Researcher: The target is the single-strand binding protein from Kairosalinivirus, possibly one domain of it. Target sequence: MSVSYHEAQIRLRGNIANIDTKTVNGGLKITEVRLAADVGEWNSDEEEEEIRTEWFDLTFFGGAAKYIEQGAETGDKLSVTAKPKTSSWEDDDGNTQYSREWVYDNGDMYIISSGDGGGRSPEDRLEDEASTSRRSGGGGSSSSNDEPDDDLPF
The binder is a 90-residue minibinder, and its starting design is our first reference: GDVPIGFVNIPVPRDEEDPDEEGEGYNAFIWRRDGRVVAYIYRFRVNKEGYPVDEVFVERVEVPLRDSVDENRRAAIEAARRAVERILAQ

Folding the sequences together gives this model.
Amino acid sequence: MSVSYHEAQIRLRGNIANIDTKTVNGGLKITEVRLAADVGEWNSDEEEEEIRTEWFDLTFFGGAAKYIEQGAETGDKLSVTAKPKTSSWEDDDGNTQYSREWVYDNGDMYIISSGDGGGRSPEDRLEDEASTSRRSGGGGSSSSNDEPDDDLPF
Amino acid sequence: GDVPIGFVNIPVPRDEEDPDEEGEGYNAFIWRRDGRVVAYIYRFRVNKEGYPVDEVFVERVEVPLRDSVDENRRAAIEAARRAVERILAQ
């Protein structure tokens, strides 16, 4: 299925203010993130750019949820593309309630540590470790015969 | 230790117009480990409710270590996309 002429998504880079991960029936992992992103606006009265913070509620499912759970902490930066989802329901009083969330889309996503605590980026930590490095160039080097071992992220 | 440096969902192109049809997709988890950059590629199924389920490891792809985290991530994502394209061309 495709939606011609229509597109609704947002590209965000911001600070993680809250992370909550849960597993629902059937083993589906869901991670919810509250993201703070700064937005500049021109103030014509003051002739200057003013900064305000916008808040976004992000939802991640499955593998994406696992990535955030494992790799992110409050205070880290997140780069993500998401699409809008508005939900509605009736509360106990019969009133219709609405919420807006942003569900991770199929774009690139990554986490940048704030540099707190360790004082080093993820790349710097990896550069300190010794390892055997081997570039497989052959098309037959796929690991299709191997089951995941315990070193896999998931 | 291992450090996650990126993630990407790689969609499977579809011609179907049925919004309820179950599909599949691929996730690549990008890690820096042991002096190398590795993409771990998983395949998942999209159930009738639209949620990703039944993740299965498919393939791991390594790329040369570059000078920056951005270059490492981009190279690994590109390698993962090529791997998925190869898998889908089977």

Modeller: Every structure here, and every gain, loss or tie, is a computed estimate, not a measurement.

Researcher: Trial 1 pairs two substitutions in the binder, V8I on strand 1 and Y40F on strand 3. Is binding impaired?

Modeller: In the reference, V8 lies against the target's G107 and D108, and Y40 against its L152 and P153. Binding is predicted to be preserved, about level with the reference, which stays as it was. I8 and F40 keep those same neighbours, probably because both swaps stay close in size and character.

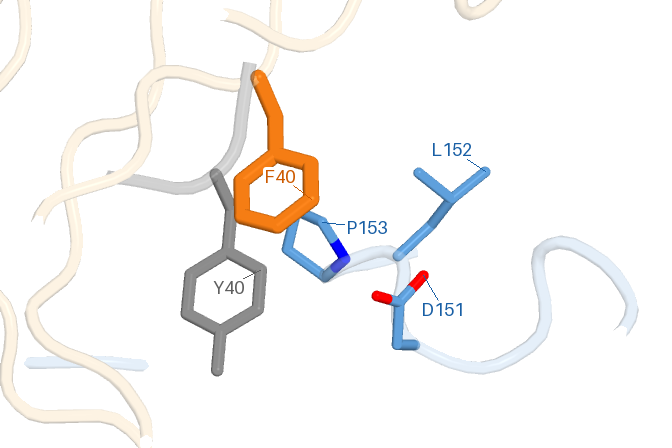
Y40F in the binder, with the target's D151, L152 and P153; the old side chain is gray, the new one orange and the target blue. In every panel, a dashed line is a polar contact in that particular model; the text goes by what most predictions agree on, which may be fewer bonds.

Researcher: Trial 2 keeps Y40F but pairs it with D15N, in a loop. True or false: this variant would outperform the reference?

Modeller: D15 has no steady contact with the target, and Y40 again sits on L152 and P153. False; the two are predicted to tie, and the reference stands. N15 touches nothing steady either, and F40 holds Y40's neighbours. Removing a charge that far from the target would be expected to matter little.

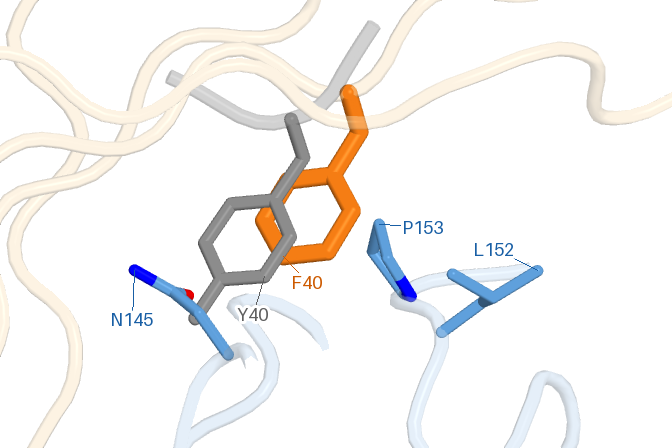
Y40F in the binder, with the target's N145, L152 and P153.

Researcher: Trial 3 combines F29W on strand 2 with P52Q on strand 4. Does that improve complementarity with the target?

Modeller: F29 packs against the target's G63, Y67, P153 and F154, while P52 rests on F61. No, binding is predicted to worsen by a large margin, so neither substitution is kept. W29 still meets Y67, P153 and F154, but Q52 has only glancing contact around F61. A polar side chain beside that aromatic ring may be part of the problem, though the pair can't be separated.

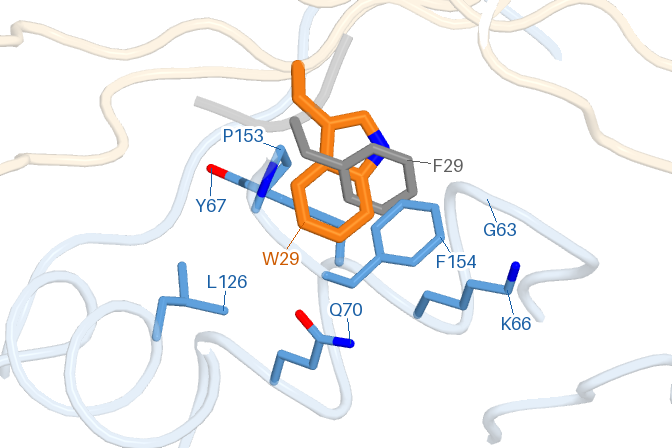
F29W in the binder, with the target's G63, K66, Y67, Q70, L126, P153 and F154.

Researcher: In trial 4, V8I returns, now with W31Y on strand 2. Does the pair confer improved recognition?

Modeller: V8 touches G107 and D108, and W31 touches P153. Yes, recognition is predicted to improve, and both substitutions carry forward into a new reference. I8 keeps its neighbours. Y31 stays on P153 and adds a hydrogen bond to the target's Q70, which tryptophan did not make. Elsewhere, the binder's R73 gains a salt bridge with D108. Tyrosine's hydroxyl may help, but the trial doesn't isolate it.

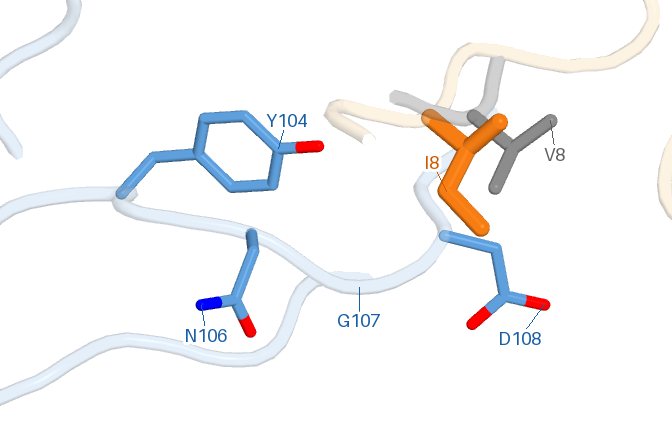
V8I in the binder, with the target's Y104, N106, G107 and D108.

Researcher: Trial 5 tests Y40F with P52L. Y40's side chain now hydrogen-bonds to the backbone of the target's D151 as well as packing on L152 and P153, and P52 is still on F61. Is binding impaired?

Modeller: Yes, severely, by prediction; the reference is unchanged. The model finds no dependable arrangement for this variant, so there are no new contacts to explain the drop. Y40F was tolerated twice before, which casts suspicion on P52L without proving it.

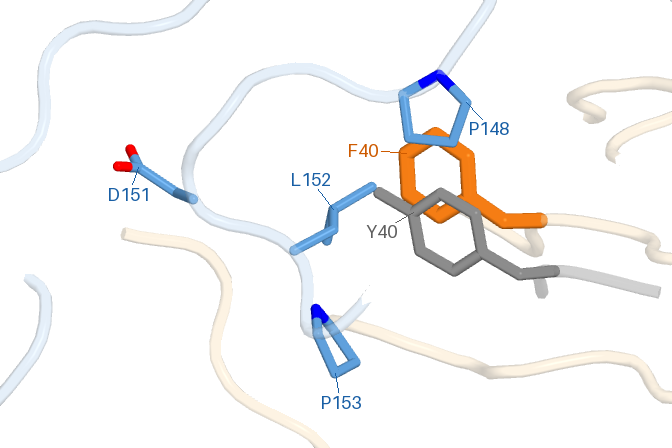
Y40F in the binder, with the target's P148, D151, L152 and P153.

Researcher: Trial 6 is F7W on strand 1 plus Y40N. True or false: the variant would outperform the reference?

Modeller: F7 is surrounded by the target's G63, A64, Y67, Y104 and M109, and its backbone pairs with that of M109. Y40 has the contacts just described. False; it is predicted to underperform badly, and the reference stays. Again no trustworthy pose emerges. Tryptophan may be too large for F7's site, but Y40N also removes an aromatic ring, so the blame is shared.

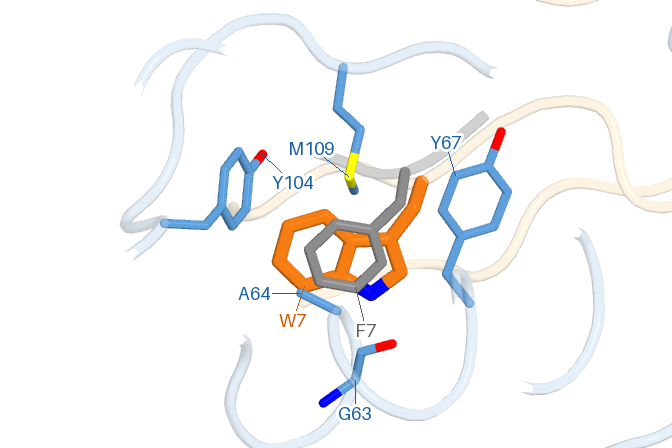
F7W in the binder, with the target's G63, A64, Y67, Y104 and M109.

Researcher: Trial 7 joins Y42W on strand 3 to V69R on helix 1. Does it improve complementarity?

Modeller: Y42 packs on P153 and F154, and its side chain hydrogen-bonds to F154's backbone; V69 lies on E123 and L126. No, binding is predicted to be unchanged, and the reference stands. W42 keeps only F154, while R69's side chain reaches the backbone of I111. Y31 loses its bond to Q70, and Y40 its bond to D151. Gains and losses may simply offset each other.

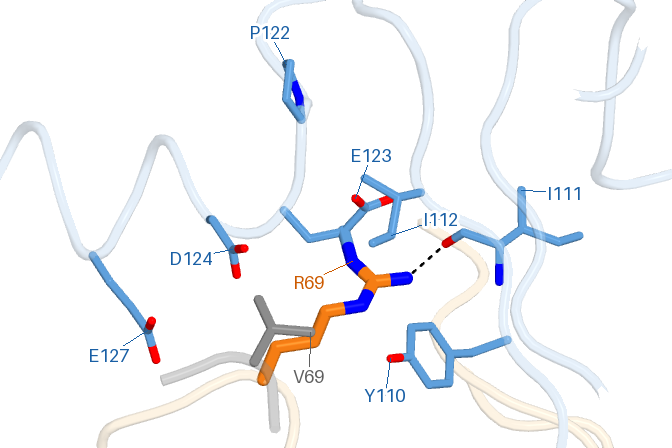
V69R in the binder, with the target's Y110, I111, I112, P122, E123, D124 and E127.

Researcher: Trial 8 is a single substitution, F29K. F29 touches G63, Y67, P153 and F154. Does lysine confer improved recognition?

Modeller: Yes, recognition is predicted to improve, and K29 joins the reference. It keeps G63 and Y67 but gives up P153 and F154. Nearby, N9's side chain gains a hydrogen bond to D105's backbone and P4 reaches I111, while Y31 loses Q70 and P153. A positive charge may suit so acidic a target, although K29 shows no salt bridge.

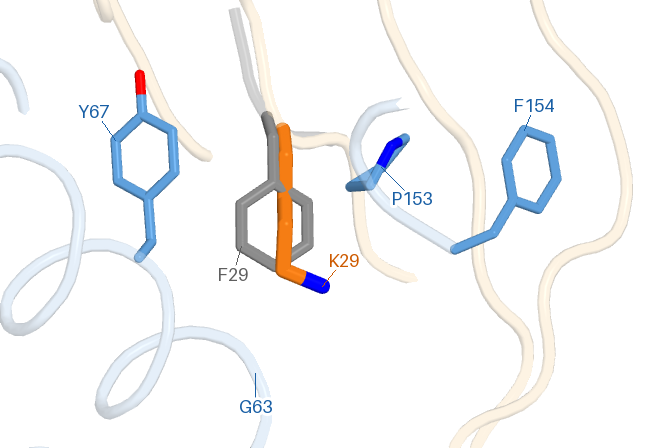
F29K in the binder, with the target's G63, Y67, P153 and F154.

Researcher: Trial 9 puts Y31F together with P52W. Is binding impaired?

Modeller: Y31 now packs on Y67, and P52 on F61. Yes, binding is predicted to be greatly impaired, and the reference holds. No reliable pose is available, so the contacts can't say why. Y31F removes only a hydroxyl, whereas P52W puts a much larger side chain against F61; the second looks the likelier culprit.

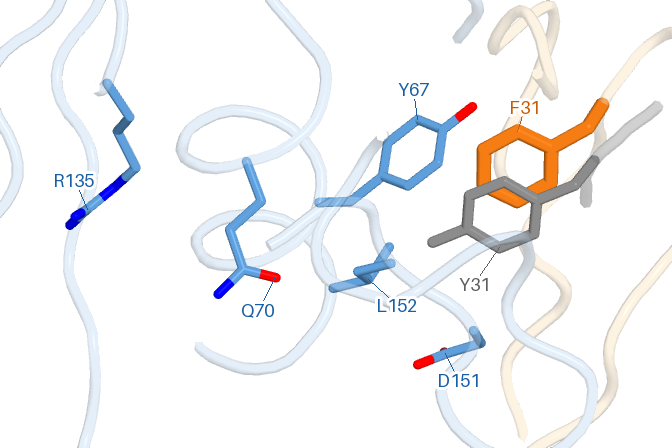
Y31F in the binder, with the target's Y67, Q70, R135, D151 and L152.

Researcher: Trial 10 takes Y40F alone. True or false: it would outperform the reference?

Modeller: Y40 is down to one neighbour, L152. False; a tie is predicted, and the reference keeps its tyrosine. F40 has no steady contact with the target. With so little touching at this position, losing the hydroxyl would be expected to cost little.

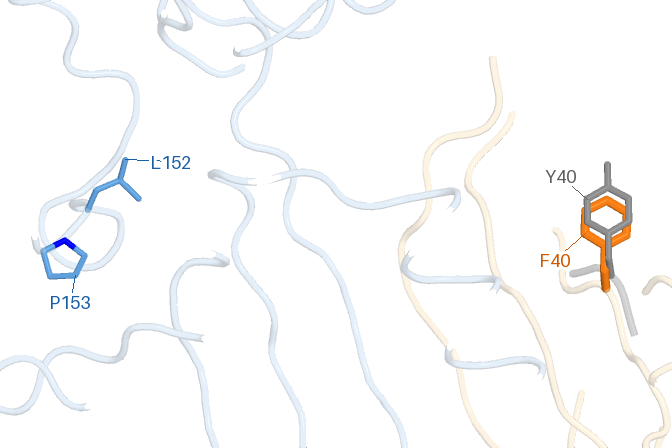
Y40F in the binder, with the target's L152 and P153.

Researcher: Trial 11 brings Y40W and, on helix 1, R73N. Does the pair improve complementarity?

Modeller: Y40 touches L152, and R73 packs on Y110. Yes, binding is predicted to improve, and both substitutions enter the reference. W40 makes no steady contact and N73 remains on Y110, so the new side chains themselves don't explain the gain. Elsewhere, I5 forms a backbone pairing with I111 and V69 packs on I112, which may contribute.

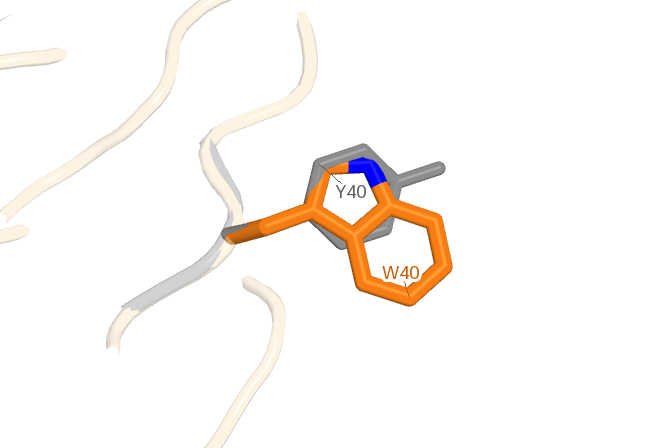
Y40W in the binder, with the old binder laid onto the new pose; no target residue is close enough to be drawn.

Researcher: Trial 12 is I77F, also on helix 1. Does it confer improved recognition?

Modeller: I77 only grazes D108. No; recognition is predicted to be unaffected, and I77 stays. F77 does pack on D108 and Y110, so the larger ring finds neighbours, but apparently ones that add little at this edge.

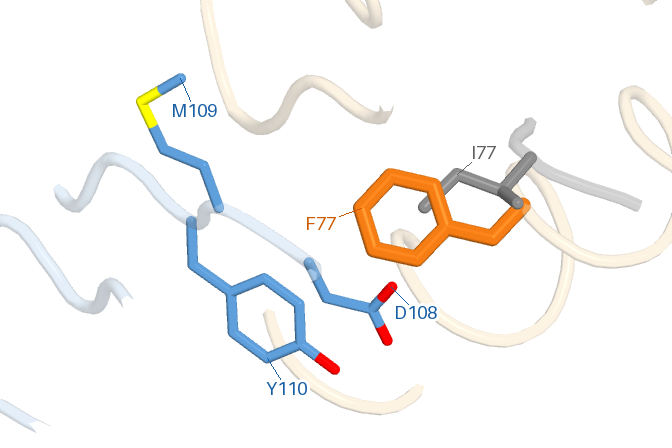
I77F in the binder, with the target's D108, M109 and Y110.

Researcher: Trial 13 pairs Y51L on strand 4 with E55Q in a loop. Is binding impaired?

Modeller: Y51 packs on L28 and F61, while E55 lightly touches G63 and K66. Yes, strongly impaired by prediction, so the reference is kept. The binder settles in a different pose, where L51 has no steady contact and Q55 lies on F154. Losing Y51's aromatic ring is a plausible cause; losing E55's negative charge near K66 is another.

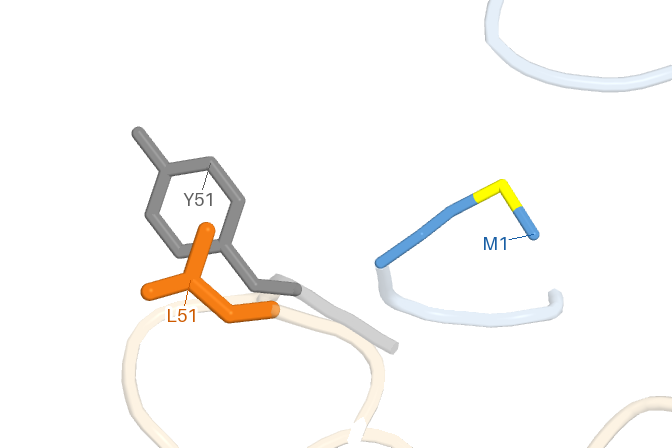
Y51L in the binder, with the old binder laid onto the new pose and the target's M1 drawn.

Researcher: Trial 14 changes strand 1 twice, P4E and G6Y. True or false: the variant would outperform the reference?

Modeller: P4 packs on Y67 and G71, and G6's backbone hydrogen-bonds to Y67. False; it is predicted to fall far short, and the reference remains. The model can't place this variant with any assurance. A charge at P4 or a bulky side chain at G6 could each disturb this close contact, and the trial doesn't tell them apart.

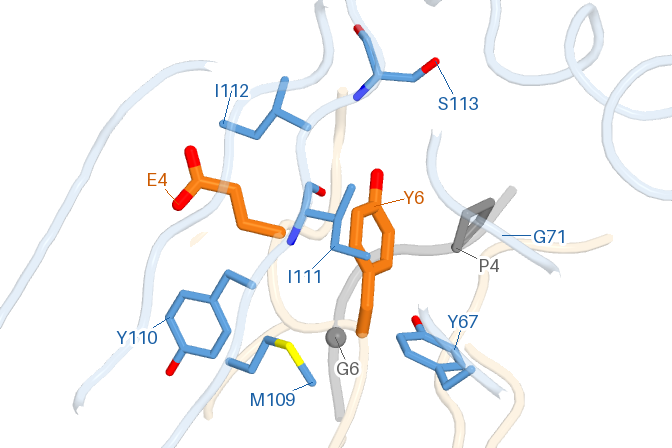
G6Y and P4E in the binder, laid onto the earlier design's pose, with the target's Y67, G71, M109, Y110, I111, I112 and S113.

Researcher: Trial 15 is F7M alone. F7 still has G63, A64, Y67, Y104 and M109 around it. Does methionine improve complementarity?

Modeller: No, binding is predicted to worsen, though less drastically than in trial 14, and F7 stays. M7 keeps most of those neighbours and the backbone pairing with M109, and adds F60 and I68. Farther off, V53 loses L28 and V69 loses I112. Methionine is nonpolar too, so what seems to be missed is the aromatic ring.

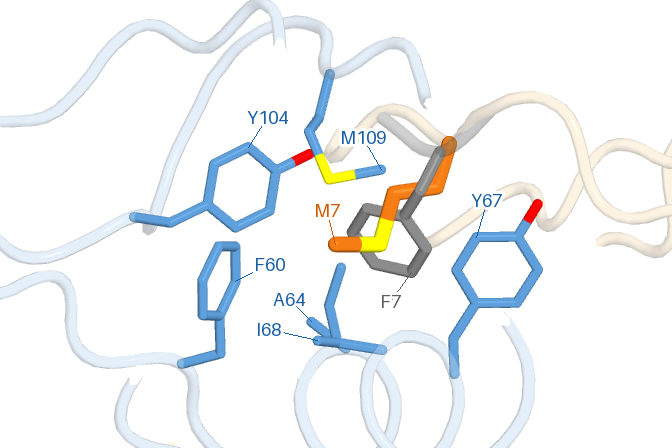
F7M in the binder, with the old binder laid onto the new pose and the target's F60, A64, Y67, I68, Y104 and M109.

Researcher: Which design stands at the end?

Modeller: The reference set in trial 11, carrying V8I, F29K, W31Y, Y40W and R73N. It is predicted to bind far better than the start. Its sequence: GDVPIGFINIPVPRDEEDPDEEGEGYNAKIYRRDGRVVAWIYRFRVNKEGYPVDEVFVERVEVPLRDSVDENNRAAIEAARRAVERILAQ

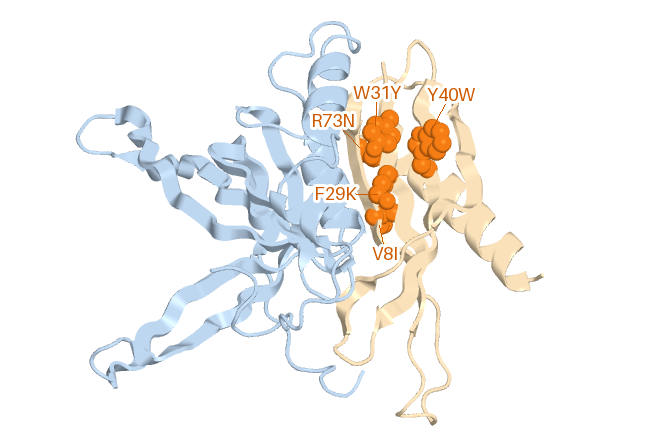
The whole final complex, target pale blue and binder pale orange, with the side chains that differ from the start as orange spheres.

Researcher: So what does this target want from a binder?

Modeller: The predictions favor a close-fitting first strand. F7 is its anchor among G63, A64, Y67, Y104 and M109: phenylalanine is preferred to methionine, and tryptophan fared badly in a paired trial. Beside it, a small nonpolar P4 and a bare G6 look worth keeping, since the one trial that changed both failed.

On strand 4, the predictions favor an aromatic Y51 against L28 and F61, and proline at 52. Glutamine, leucine and tryptophan at 52 all came with large predicted losses, though always beside another substitution.

On strand 2, lysine at 29 is the clearest gain, because it was tested alone. Tyrosine at 31 and asparagine at 73 on helix 1 belong to winning pairs, so their own shares are unknown.

Position 40 accepts phenylalanine with little predicted effect, and 77 accepts either isoleucine or phenylalanine; neither seems to carry the interface. What to avoid, on these predictions, is disturbing the tight contacts around G63, Y67 and F61, or counting on an extra contact at the edge to mean stronger binding.